Nanobody design against a DjlA N-terminal domain-containing protein

The target is a co-chaperone DjlA N-terminal domain-containing protein from Gammaproteobacteria.

Target sequence: MKTETLDVIVKIAACVCGKDGIISQMEEESIYNTITSKSSNYTLEFFNKAIDDFFDENLQLEDYLEKVKILGIHEFVIYLCEVSASADGLDIKENIALNKVKLILGDKL

Starting nanobody, numbered sequentially rather than by an antibody scheme: QVQLVESGGALVQPGGSLRLSCAASGFTVSSYRPRWYRQAPGKEREWVAGMSGFTPFGSYEDSVKGRFTISRDDARNTVYLQMNSLKPEDTAVYYCNVINGGNYWGQGTQVTVSS

Modelled complex:
């Protein structure tokens, strides 16, 4: 998977975990570990840059989802969001964001 | 009152070193992601370095890799930028920033690299 695509997937997970709030250390680490287990070429340097860009870009979850909507990676994106948001307990805002990811990317094509 | 205060900017010869400090008050820096930006005359502000929330390792813009090191001292509530092998191209106002739960900026400190 291209580094550019992995960067967007990281930002989607960051949106879900930190929707209008804080990404906890446990959530951030869970995103990193899950991404690198799928793609061993994705470095900590790429990950840190993607997270910093996420904060600087200040885009909405929907904006990132549109970038991957036509790619055949929906199951992995949903899995990553579920695992990372659950890393320190899923709250109601994270659950709402997770449901939006499922709706937009959806198994219902 | 929430505040970031930078210090350590100076005039230095090419090849020299400087250490910038960024002291935080009114909040705990360990809860945030510390970053350094710079703005050269006539240019847009650019990201220089940042730290993740779960490792002590920094990430760097390509032109400063191997020369600059970001760090933090949570006990002193302070963020640092060690700058080595300085070049005239590093001349800029350097800004400390923290993000993740808030977005706070320092006032900037001038670094000038000139013979």
């Amino acid at each position: 998977m291209k580094t550019e695509t992995l960067d967007v997937i990281v930002k989607i997970a960051a949106c879900v975990c930190g929707k209008d709030g804080i990404i906890s250390q446990m959530e951030e680490e869970s995103i990193y570990n899950t991404i690198t287990s799928k793609s061993s070429n994705y470095t900590l340097e790429f990950f840190n840059k993607a997270i910093d860009d996420f904060f600087d870009e200040n885009l909405q979850l929907e904006d990132y989802l549109e970038k991957v909507k036509i790619l055949g990676i929906h199951e992995f994106v949903i899995y990553l969001c579920e695992v990372s948001a659950s890393a320190d307990g899923l709250d109601i805002k994270e659950n709402i964001a997770l449901n939006k990811v499922k709706l937009i990317l959806g198994d219902k094509l | 009152q929430v505040q970031l205060v930078e210090s350590g900017g100076a005039l230095v010869q090419p090849g020299g070193s400087l250490r910038l400090s960024c002291a935080a008050s009114g909040f705990t820096v360990s809860s945030y992601r510390p970053r350094w930006y710079r703005q050269a005359p006539g240019k847009e502000r650019e990201w220089v370095a940042g730290m993740s929330g779960f490792t002590p390792f920094g990430s760097y813009e390509d032109s400063v890799k191997g020369r600059f090191t970001i760090s933090r001292d949570d006990a002193r509530n302070t963020v640092y930028l060690q700058m080595n092998s300085l070049k005239p191209e590093d001349t800029a106002v350097y800004y400390c920033n923290v993000i993740n739960g808030g977005n706070y900026w320092g006032q900037g400190t001038q670094v000038t690299v000139s013979s």

Every structure and binding effect described here is a computational prediction, not a measurement.

The first mutant is p.Ile99Val, and per the model, binding moves sharply upward. This CDR3 residue rests against target Phe55 both before and after the change. Valine keeps the branched, hydrophobic character with one carbon fewer and may fit the ring more comfortably, but the contacts do not explain so large an effect. The mutant becomes the parent.

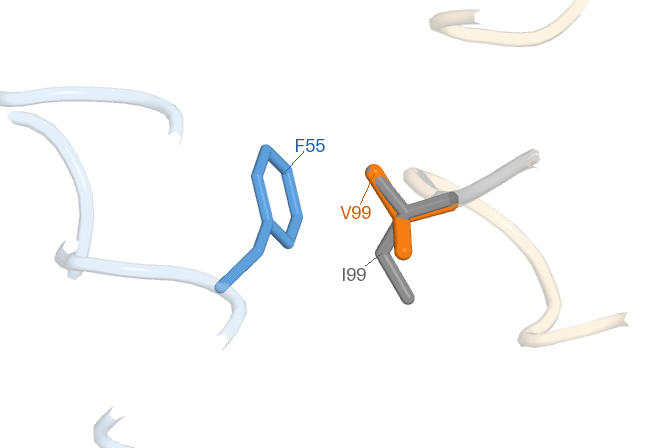
Binder p.Ile99Val beside target Phe55, with the old side chain in gray, the new one in orange and target residues in blue. Throughout, dashed lines are the polar contacts of just the one model drawn; the text counts only contacts that most of the models share.

If p.Ser52Leu is made in CDR2, the nanobody is predicted to bind worse. The serine only grazes target Glu28 and Asn48, whereas leucine packs against target Leu44 and Asn48. Binder Phe54 gains a backbone hydrogen bond to target Glu28, but binder Ser59 loses its bond to target Asn48. In this loop, the added bulk may disturb more than it contributes. The parent stays.

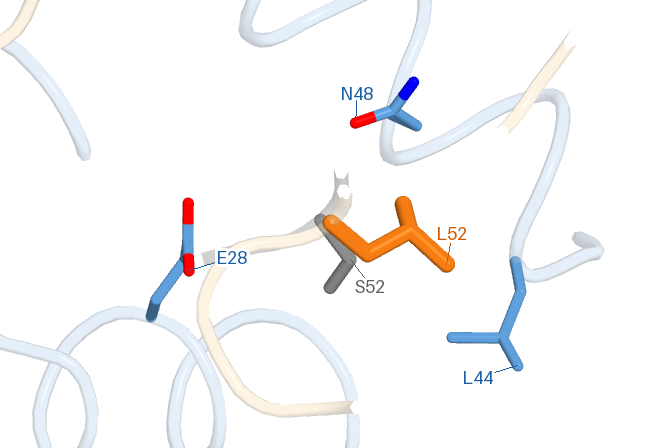
Binder p.Ser52Leu with target Glu28, Leu44 and Asn48.

With p.Thr28Pro + p.Ser52Leu + p.Gly53Leu introduced, predicted affinity rises. Binder Leu52 now lies against target Glu28, Phe47, Asn48 and Ile51, reaching hydrophobic side chains it missed in the previous mutant. Binder Leu53 packs against target Gln25 and Glu28, keeping glycine's backbone bond to Glu28 but not the one to Gln25. Binder Pro28, in CDR1, makes no lasting contact, and binder Arg33 shifts from target Asn48, Ile51 and Asp52 toward the Ile23 backbone. The leucines may seat better together, though no single change can take the credit. All three carry forward.

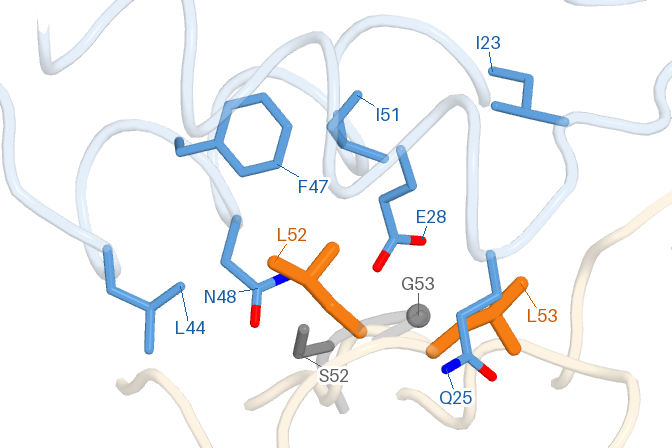
Binder p.Ser52Leu and p.Gly53Leu with target Ile23, Gln25, Glu28, Leu44, Phe47, Asn48 and Ile51.

The p.Leu53Ile + p.Val99Ile mutant is expected to bind about as well as the parent. Binder Ile53 preserves leucine's contacts with target Gln25 and Glu28, and binder Ile99 still meets target Phe55. Binder Arg33 moves back toward target Asn48 and Ile51. Undoing the first change shows no net cost here, which suggests that its value depends on the surrounding sequence. Neither change is kept.

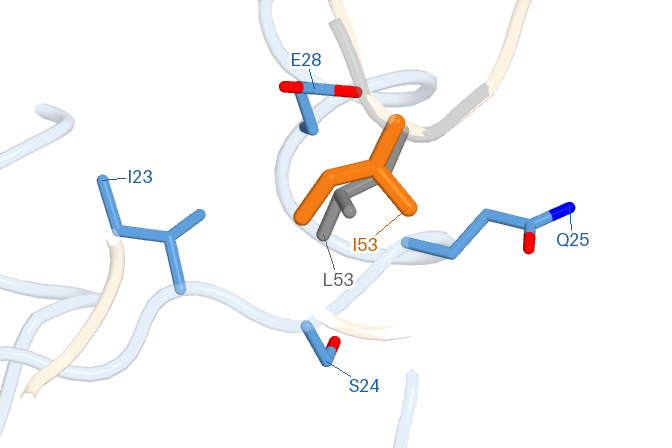
Binder p.Leu53Ile with target Ile23, Ser24, Gln25 and Glu28.

After p.Arg35Lys + p.Leu52Ala, modelled binding moves neither up nor down. In CDR1, lysine keeps arginine's salt bridge to target Asp52 but not that to Asp56, and binder Tyr37 also lets go of target Asp56. Binder Ala52 gives up leucine's packing and only brushes target Glu28 and Asn48. Meanwhile, binder Arg33 regains target Ile51 and a salt bridge to target Asp52, which may offset the losses. The parent is unchanged.

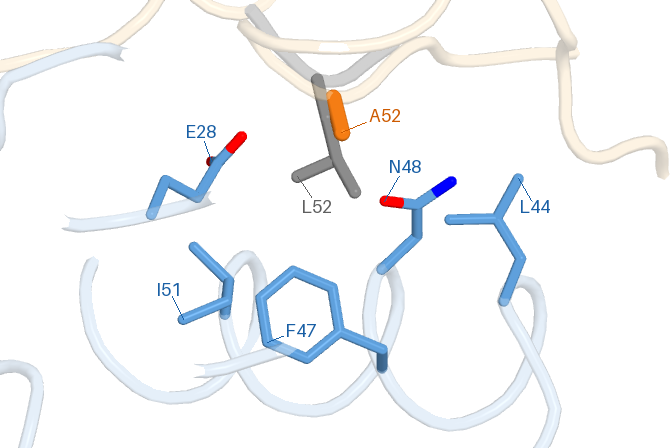
Binder p.Leu52Ala with target Glu28, Leu44, Phe47, Asn48 and Ile51.

If p.Phe54Tyr + p.Ser59Leu is made, the model has the nanobody binding much worse. Binder Phe54, in CDR2, sits among target Gln25, Glu28, Glu29, Tyr32, Leu44 and Phe47. Tyrosine loses Leu44, Phe47 and the backbone bond to Glu28, perhaps because its hydroxyl is unwelcome at the hydrophobic end of this pocket. Binder Leu59 touches target Leu44 and Asn48 but cannot make serine's side-chain hydrogen bond to Asn48. Either change could be responsible, and both are dropped.

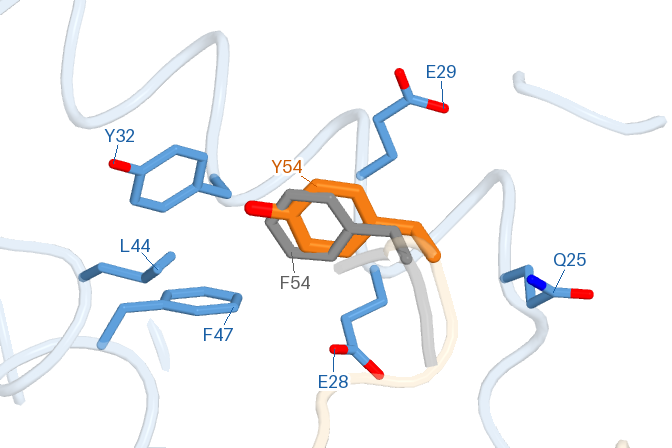
Binder p.Phe54Tyr with target Gln25, Glu28, Glu29, Tyr32, Leu44 and Phe47.

With p.Gly101Arg introduced in CDR3, computed affinity falls. The glycine forms a backbone-to-backbone hydrogen bond with Gly21 in a target loop. Arginine loses that bond and leans on target Ile22 instead, with no salt bridge to the nearby target Asp20. A long side chain probably hinders the close approach of the two backbones. Glycine stays.

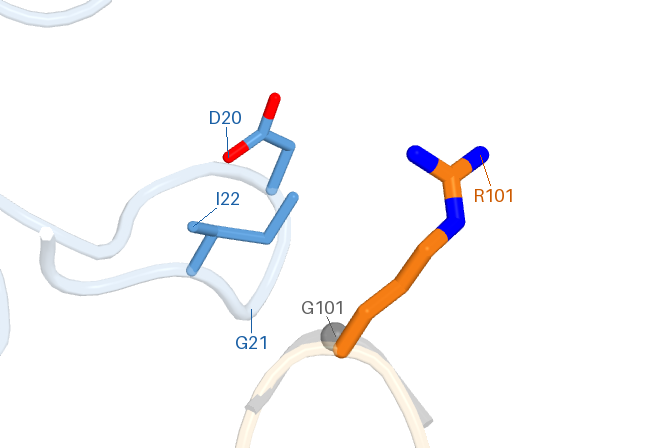
Binder p.Gly101Arg with target Asp20, Gly21 and Ile22.

The p.Leu53Ile mutant is predicted to bind less tightly than the parent. Its own contacts with target Gln25 and Glu28 are unchanged, so they do not explain the decline. Elsewhere, binder Arg33 trades the target Ile23 backbone for Asn48, Ile51 and Asp52, while binder Arg35 and Tyr37 each give up some contact. Branching next to the backbone may subtly reposition the loop, although the same change was tolerated alongside binder Ile99. Leucine is retained.

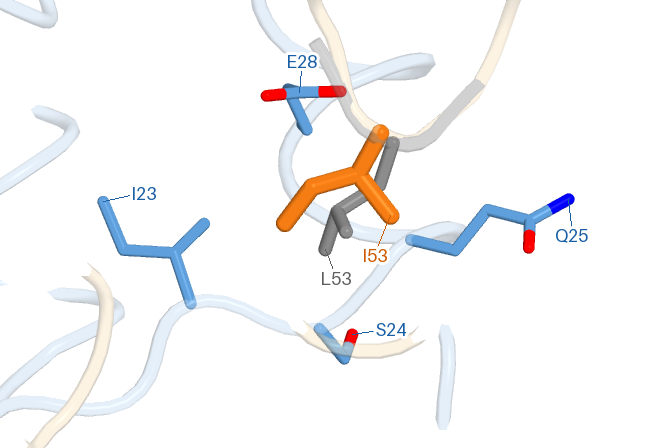
Binder p.Leu53Ile with target Ile23, Ser24, Gln25 and Glu28.

Following p.Phe54Leu + p.Asn100Thr, predicted binding moves steeply downward. The model cannot place this mutant reliably, so its contacts are unknown. In the parent, binder Phe54 fills the pocket by target Tyr32 and Phe47, while binder Asn100 packs against target Ile22 and hydrogen bonds to the Ile23 backbone. Smaller side chains could weaken the CDR2 and CDR3 anchors at once. The parent stands.

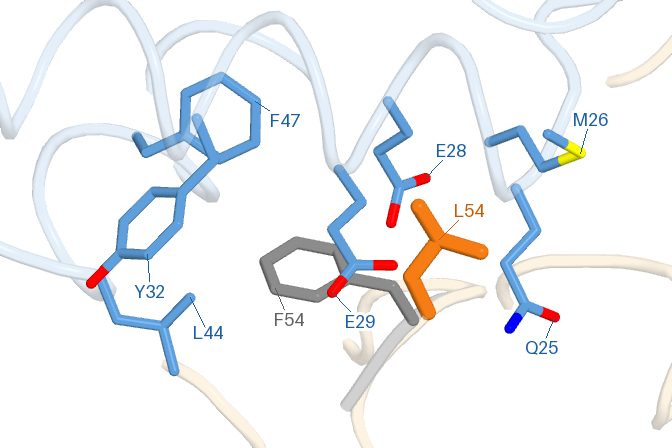
Binder p.Phe54Leu, laid onto the parent's pose, with target Gln25, Met26, Glu28, Glu29, Tyr32, Leu44 and Phe47.

If p.Phe54Trp is made, the nanobody is expected to bind far worse. Tryptophan retains most of phenylalanine's neighbors and hydrogen bonds to target Glu28, but it no longer reaches target Phe47. Binder Tyr37 and Trp47 also lose packing against target Asp56 and Asp52, respectively. As the only change, it shows that aromatic character is not enough, and the larger ring probably cannot seat as deeply. Phenylalanine remains.

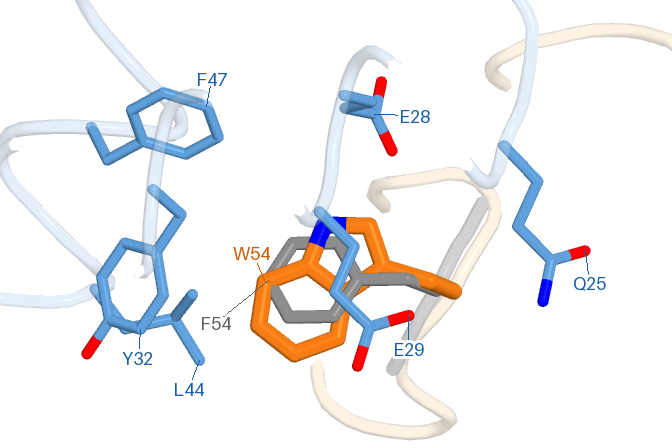
Binder p.Phe54Trp with target Gln25, Glu28, Glu29, Tyr32, Leu44 and Phe47.

With p.Ser59Arg + p.Gly102Glu introduced, modelled affinity rises. At the end of CDR2, arginine keeps serine's contacts with target Glu45 and Asn48, including the hydrogen bond to Asn48. It also extends along target Lys49 and forms a salt bridge with target Asp52. Binder Arg33 rejoins that aspartate too, as binder Arg35 loosens its hold. Binder position 102, in CDR3, has no stable contact before or after. A long cation suits this acidic surface and is the likelier cause, but it is not tested alone. This mutant becomes the parent.

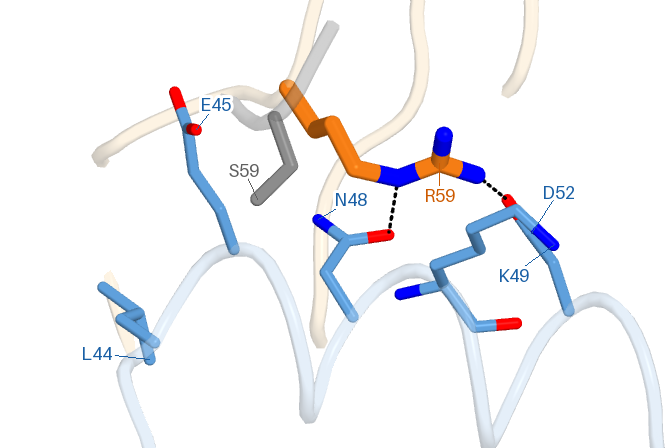
Binder p.Ser59Arg with target Leu44, Glu45, Asn48, Lys49 and Asp52.

The p.Leu53Tyr + p.Arg59Asn mutant is likely, by the model, to bind much more weakly than the parent. No dependable pose emerges. Asparagine lacks the charge for arginine's salt bridge to target Asp52, and tyrosine may be too bulky where leucine lies against target Gln25 and Glu28. The two effects cannot be separated, and neither change is adopted.

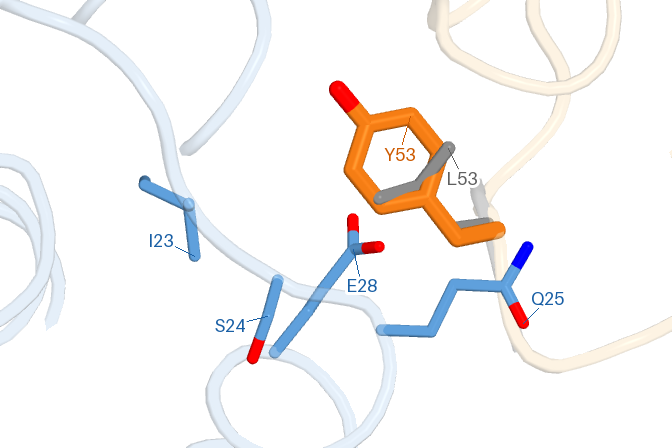
Binder p.Leu53Tyr with target Ile23, Ser24, Gln25 and Glu28.

After p.Met51Gln + p.Phe54Asn, computed binding moves far downward. Binder position 51, in CDR2, only skims target Asn48 as either residue. Binder Asn54 hydrogen bonds to target Gln25 and Glu29 but abandons Tyr32, Leu44 and Phe47, and binder Gly50 and Leu53 lose their backbone bonds to the target. Polar contacts at the rim seem a poor exchange for a ring in the pocket, though the methionine change may also matter. The parent is kept.

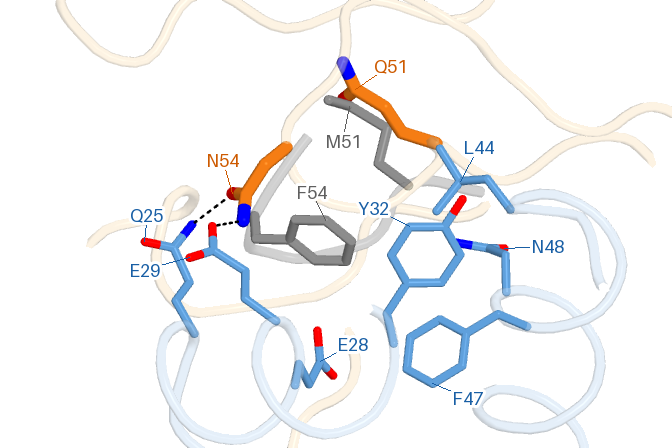
Binder p.Phe54Asn and p.Met51Gln with target Gln25, Glu28, Glu29, Tyr32, Leu44, Phe47 and Asn48.

If p.Arg33Leu + p.Met51Leu + p.Phe54Tyr is made, the nanobody is predicted to bind much worse. Binder Arg33 forms salt bridges with target Glu28 and Asp52, hydrogen bonds to Asn48 and packs against Ile51 and Phe55. Leucine keeps only the Phe55 contact. Binder Tyr54 again misses target Leu44 and Phe47, while binder Leu51 stays marginal. Lost charge pairing and a poorly filled pocket are both plausible causes. None of these changes carries forward.

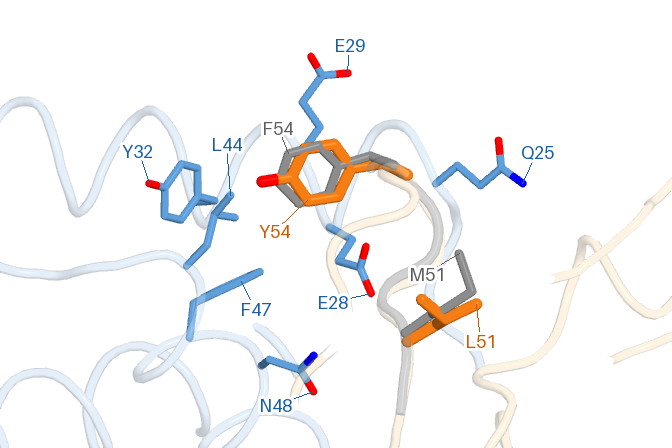
Binder p.Phe54Tyr and p.Met51Leu with target Gln25, Glu28, Glu29, Tyr32, Leu44, Phe47 and Asn48.

With p.Leu52Ser introduced, predicted affinity falls. In the parent, the leucine spans target Glu28, Leu44, Phe47, Asn48 and Ile51, whereas serine scarcely reaches Glu28 and Asn48. Binder Phe54 also loses target Leu44, and binder Gly50 loses its backbone bond to target Asn48. Leucine therefore helps in this background although it hurt when first added alone, possibly because the changed neighbors let it reach target Phe47 and Ile51. It stays.

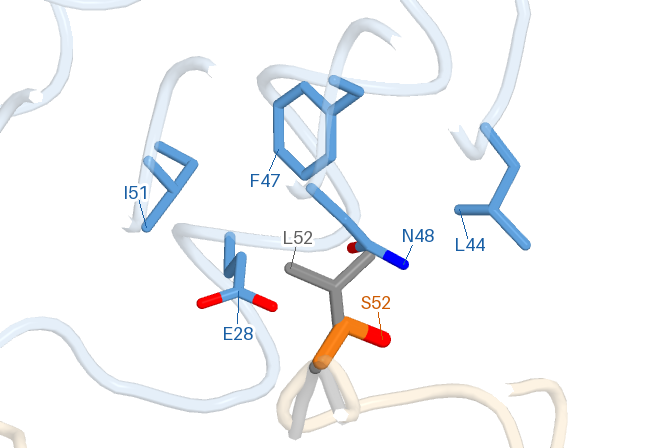
Binder p.Leu52Ser with target Glu28, Leu44, Phe47, Asn48 and Ile51.

The p.Thr55Asn + p.Gly58Asn mutant is expected to bind less well than the parent. Both CDR2 positions keep their contacts, 55 against target Leu44 and 58 lightly against target Asn48. The losses appear nearby: binder Leu52 parts from target Leu44 and Ile51, and binder Arg59 loses its hydrogen bond to target Asn48. The original residues may help shape the loop that presents these side chains, and both are retained.

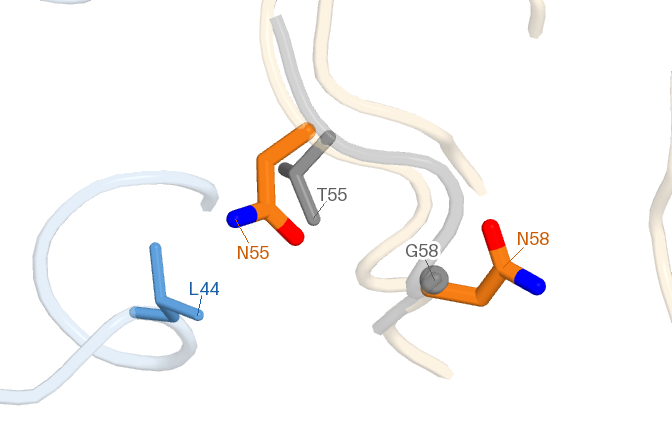
Binder p.Thr55Asn and p.Gly58Asn with target Leu44.

Following p.Leu52Ala + p.Leu53Phe + p.Gly101Ala, modelled binding moves sharply downward. Binder Ala52 replaces leucine's broad packing with a backbone bond to target Asn48. Binder Phe53 lies against target Ser24 and Gln25 and loses Glu28. Binder Ala101 preserves the backbone bond to target Gly21, so the damage more likely lies in CDR2, where Phe54 also loses target Leu44. The parent is unchanged.

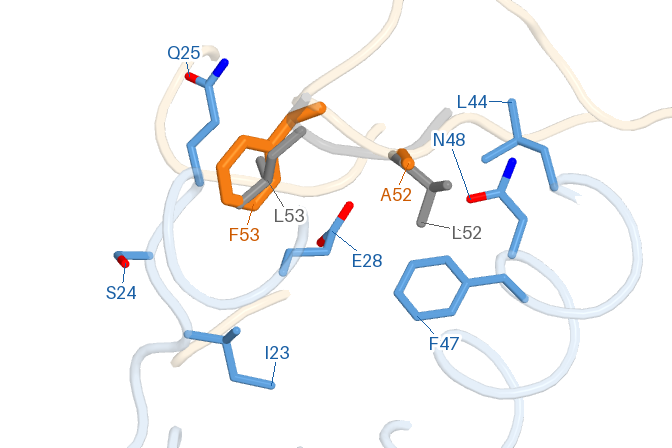
Binder p.Leu53Phe and p.Leu52Ala with target Ile23, Ser24, Gln25, Glu28, Leu44, Phe47 and Asn48.

If p.Leu52Ala + p.Phe54Leu is made, the model expects far worse binding, and it finds no convincing placement on the target. In the parent, these two binder side chains share target Glu28, Leu44 and Phe47. Shrinking both probably leaves too little to cover the hydrophobic patch. Both changes are set aside.

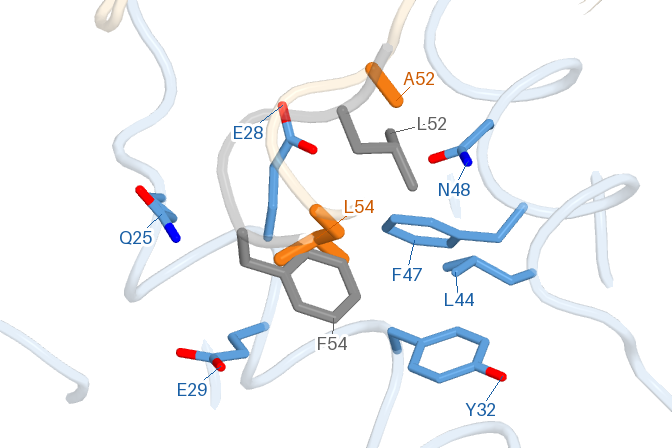
Binder p.Phe54Leu and p.Leu52Ala with target Gln25, Glu28, Glu29, Tyr32, Leu44, Phe47 and Asn48.

With p.Leu52Trp + p.Phe57Glu introduced, computed affinity falls steeply. The pose is again too uncertain to read. Tryptophan may overfill leucine's space by target Phe47 and Ile51. Glutamate replaces a CDR2 ring that rests on target Leu44 and brings a negative charge near target Glu45. Either could be the cause, and the parent stays.

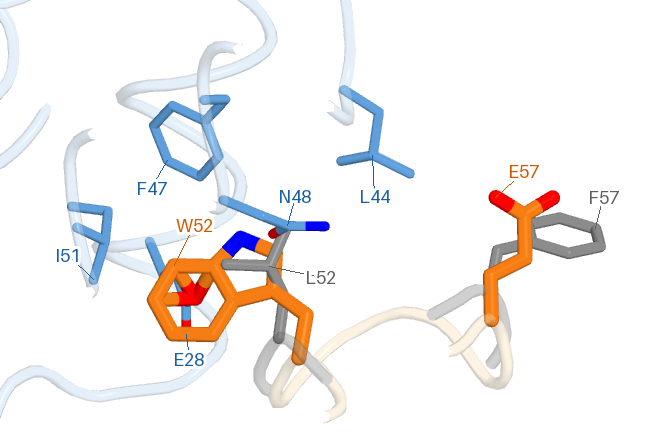
Binder p.Leu52Trp and p.Phe57Glu with target Glu28, Leu44, Phe47, Asn48 and Ile51.

The best design overall carries p.Thr28Pro + p.Ser52Leu + p.Gly53Leu + p.Ser59Arg + p.Ile99Val + p.Gly102Glu. It is predicted to bind far better than the starting nanobody, with a confidently modelled interface.

Final sequence: QVQLVESGGALVQPGGSLRLSCAASGFPVSSYRPRWYRQAPGKEREWVAGMLLFTPFGRYEDSVKGRFTISRDDARNTVYLQMNSLKPEDTAVYYCNVVNGENYWGQGTQVTVSS

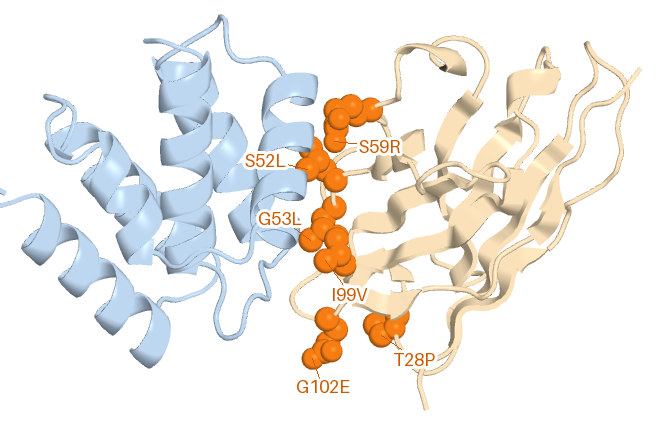
The final complex, with the target in pale blue, the binder in pale orange and side chains that differ from the start as orange spheres.

The predictions favor a closely fitted, hydrophobic CDR2. Binder position 54 wants phenylalanine in the pocket lined by target Tyr32, Leu44 and Phe47. Every mutant replacing it fares far worse, although only tryptophan is tested alone. Binder Leu52 and Leu53 are best kept as a pair, with Leu52 reaching target Phe47 and Ile51 and Leu53 resting on target Gln25 and Glu28. Binder Thr55 and Phe57 complete the cover over target Leu44.

Around this core, the predictions favor positive charge facing the target's acidic residues: binder Arg33 toward Glu28 and Asp52, Arg35 toward Asp52 and Asp56, Arg59 toward Asp52, and framework Lys65 toward Glu45. Lysine at binder position 35 is tolerated in the one combination tried. In CDR3, they favor compact residues, with binder Val99 on target Phe55, Asn100 bonding to the target Ile23 backbone, and Gly101 close against target Gly21. Binder Pro28 and Glu102 make no steady contact, and their contribution is unresolved.

The predictions argue against replacing binder Phe54, placing a long side chain at 101 and, on the evidence of combined changes only, putting large aromatics at 52 or 53 or removing the charge at 33 or 59. Positions 52, 53 and 99 each respond differently in different backgrounds, so changes there are best judged together with the rest of the sequence.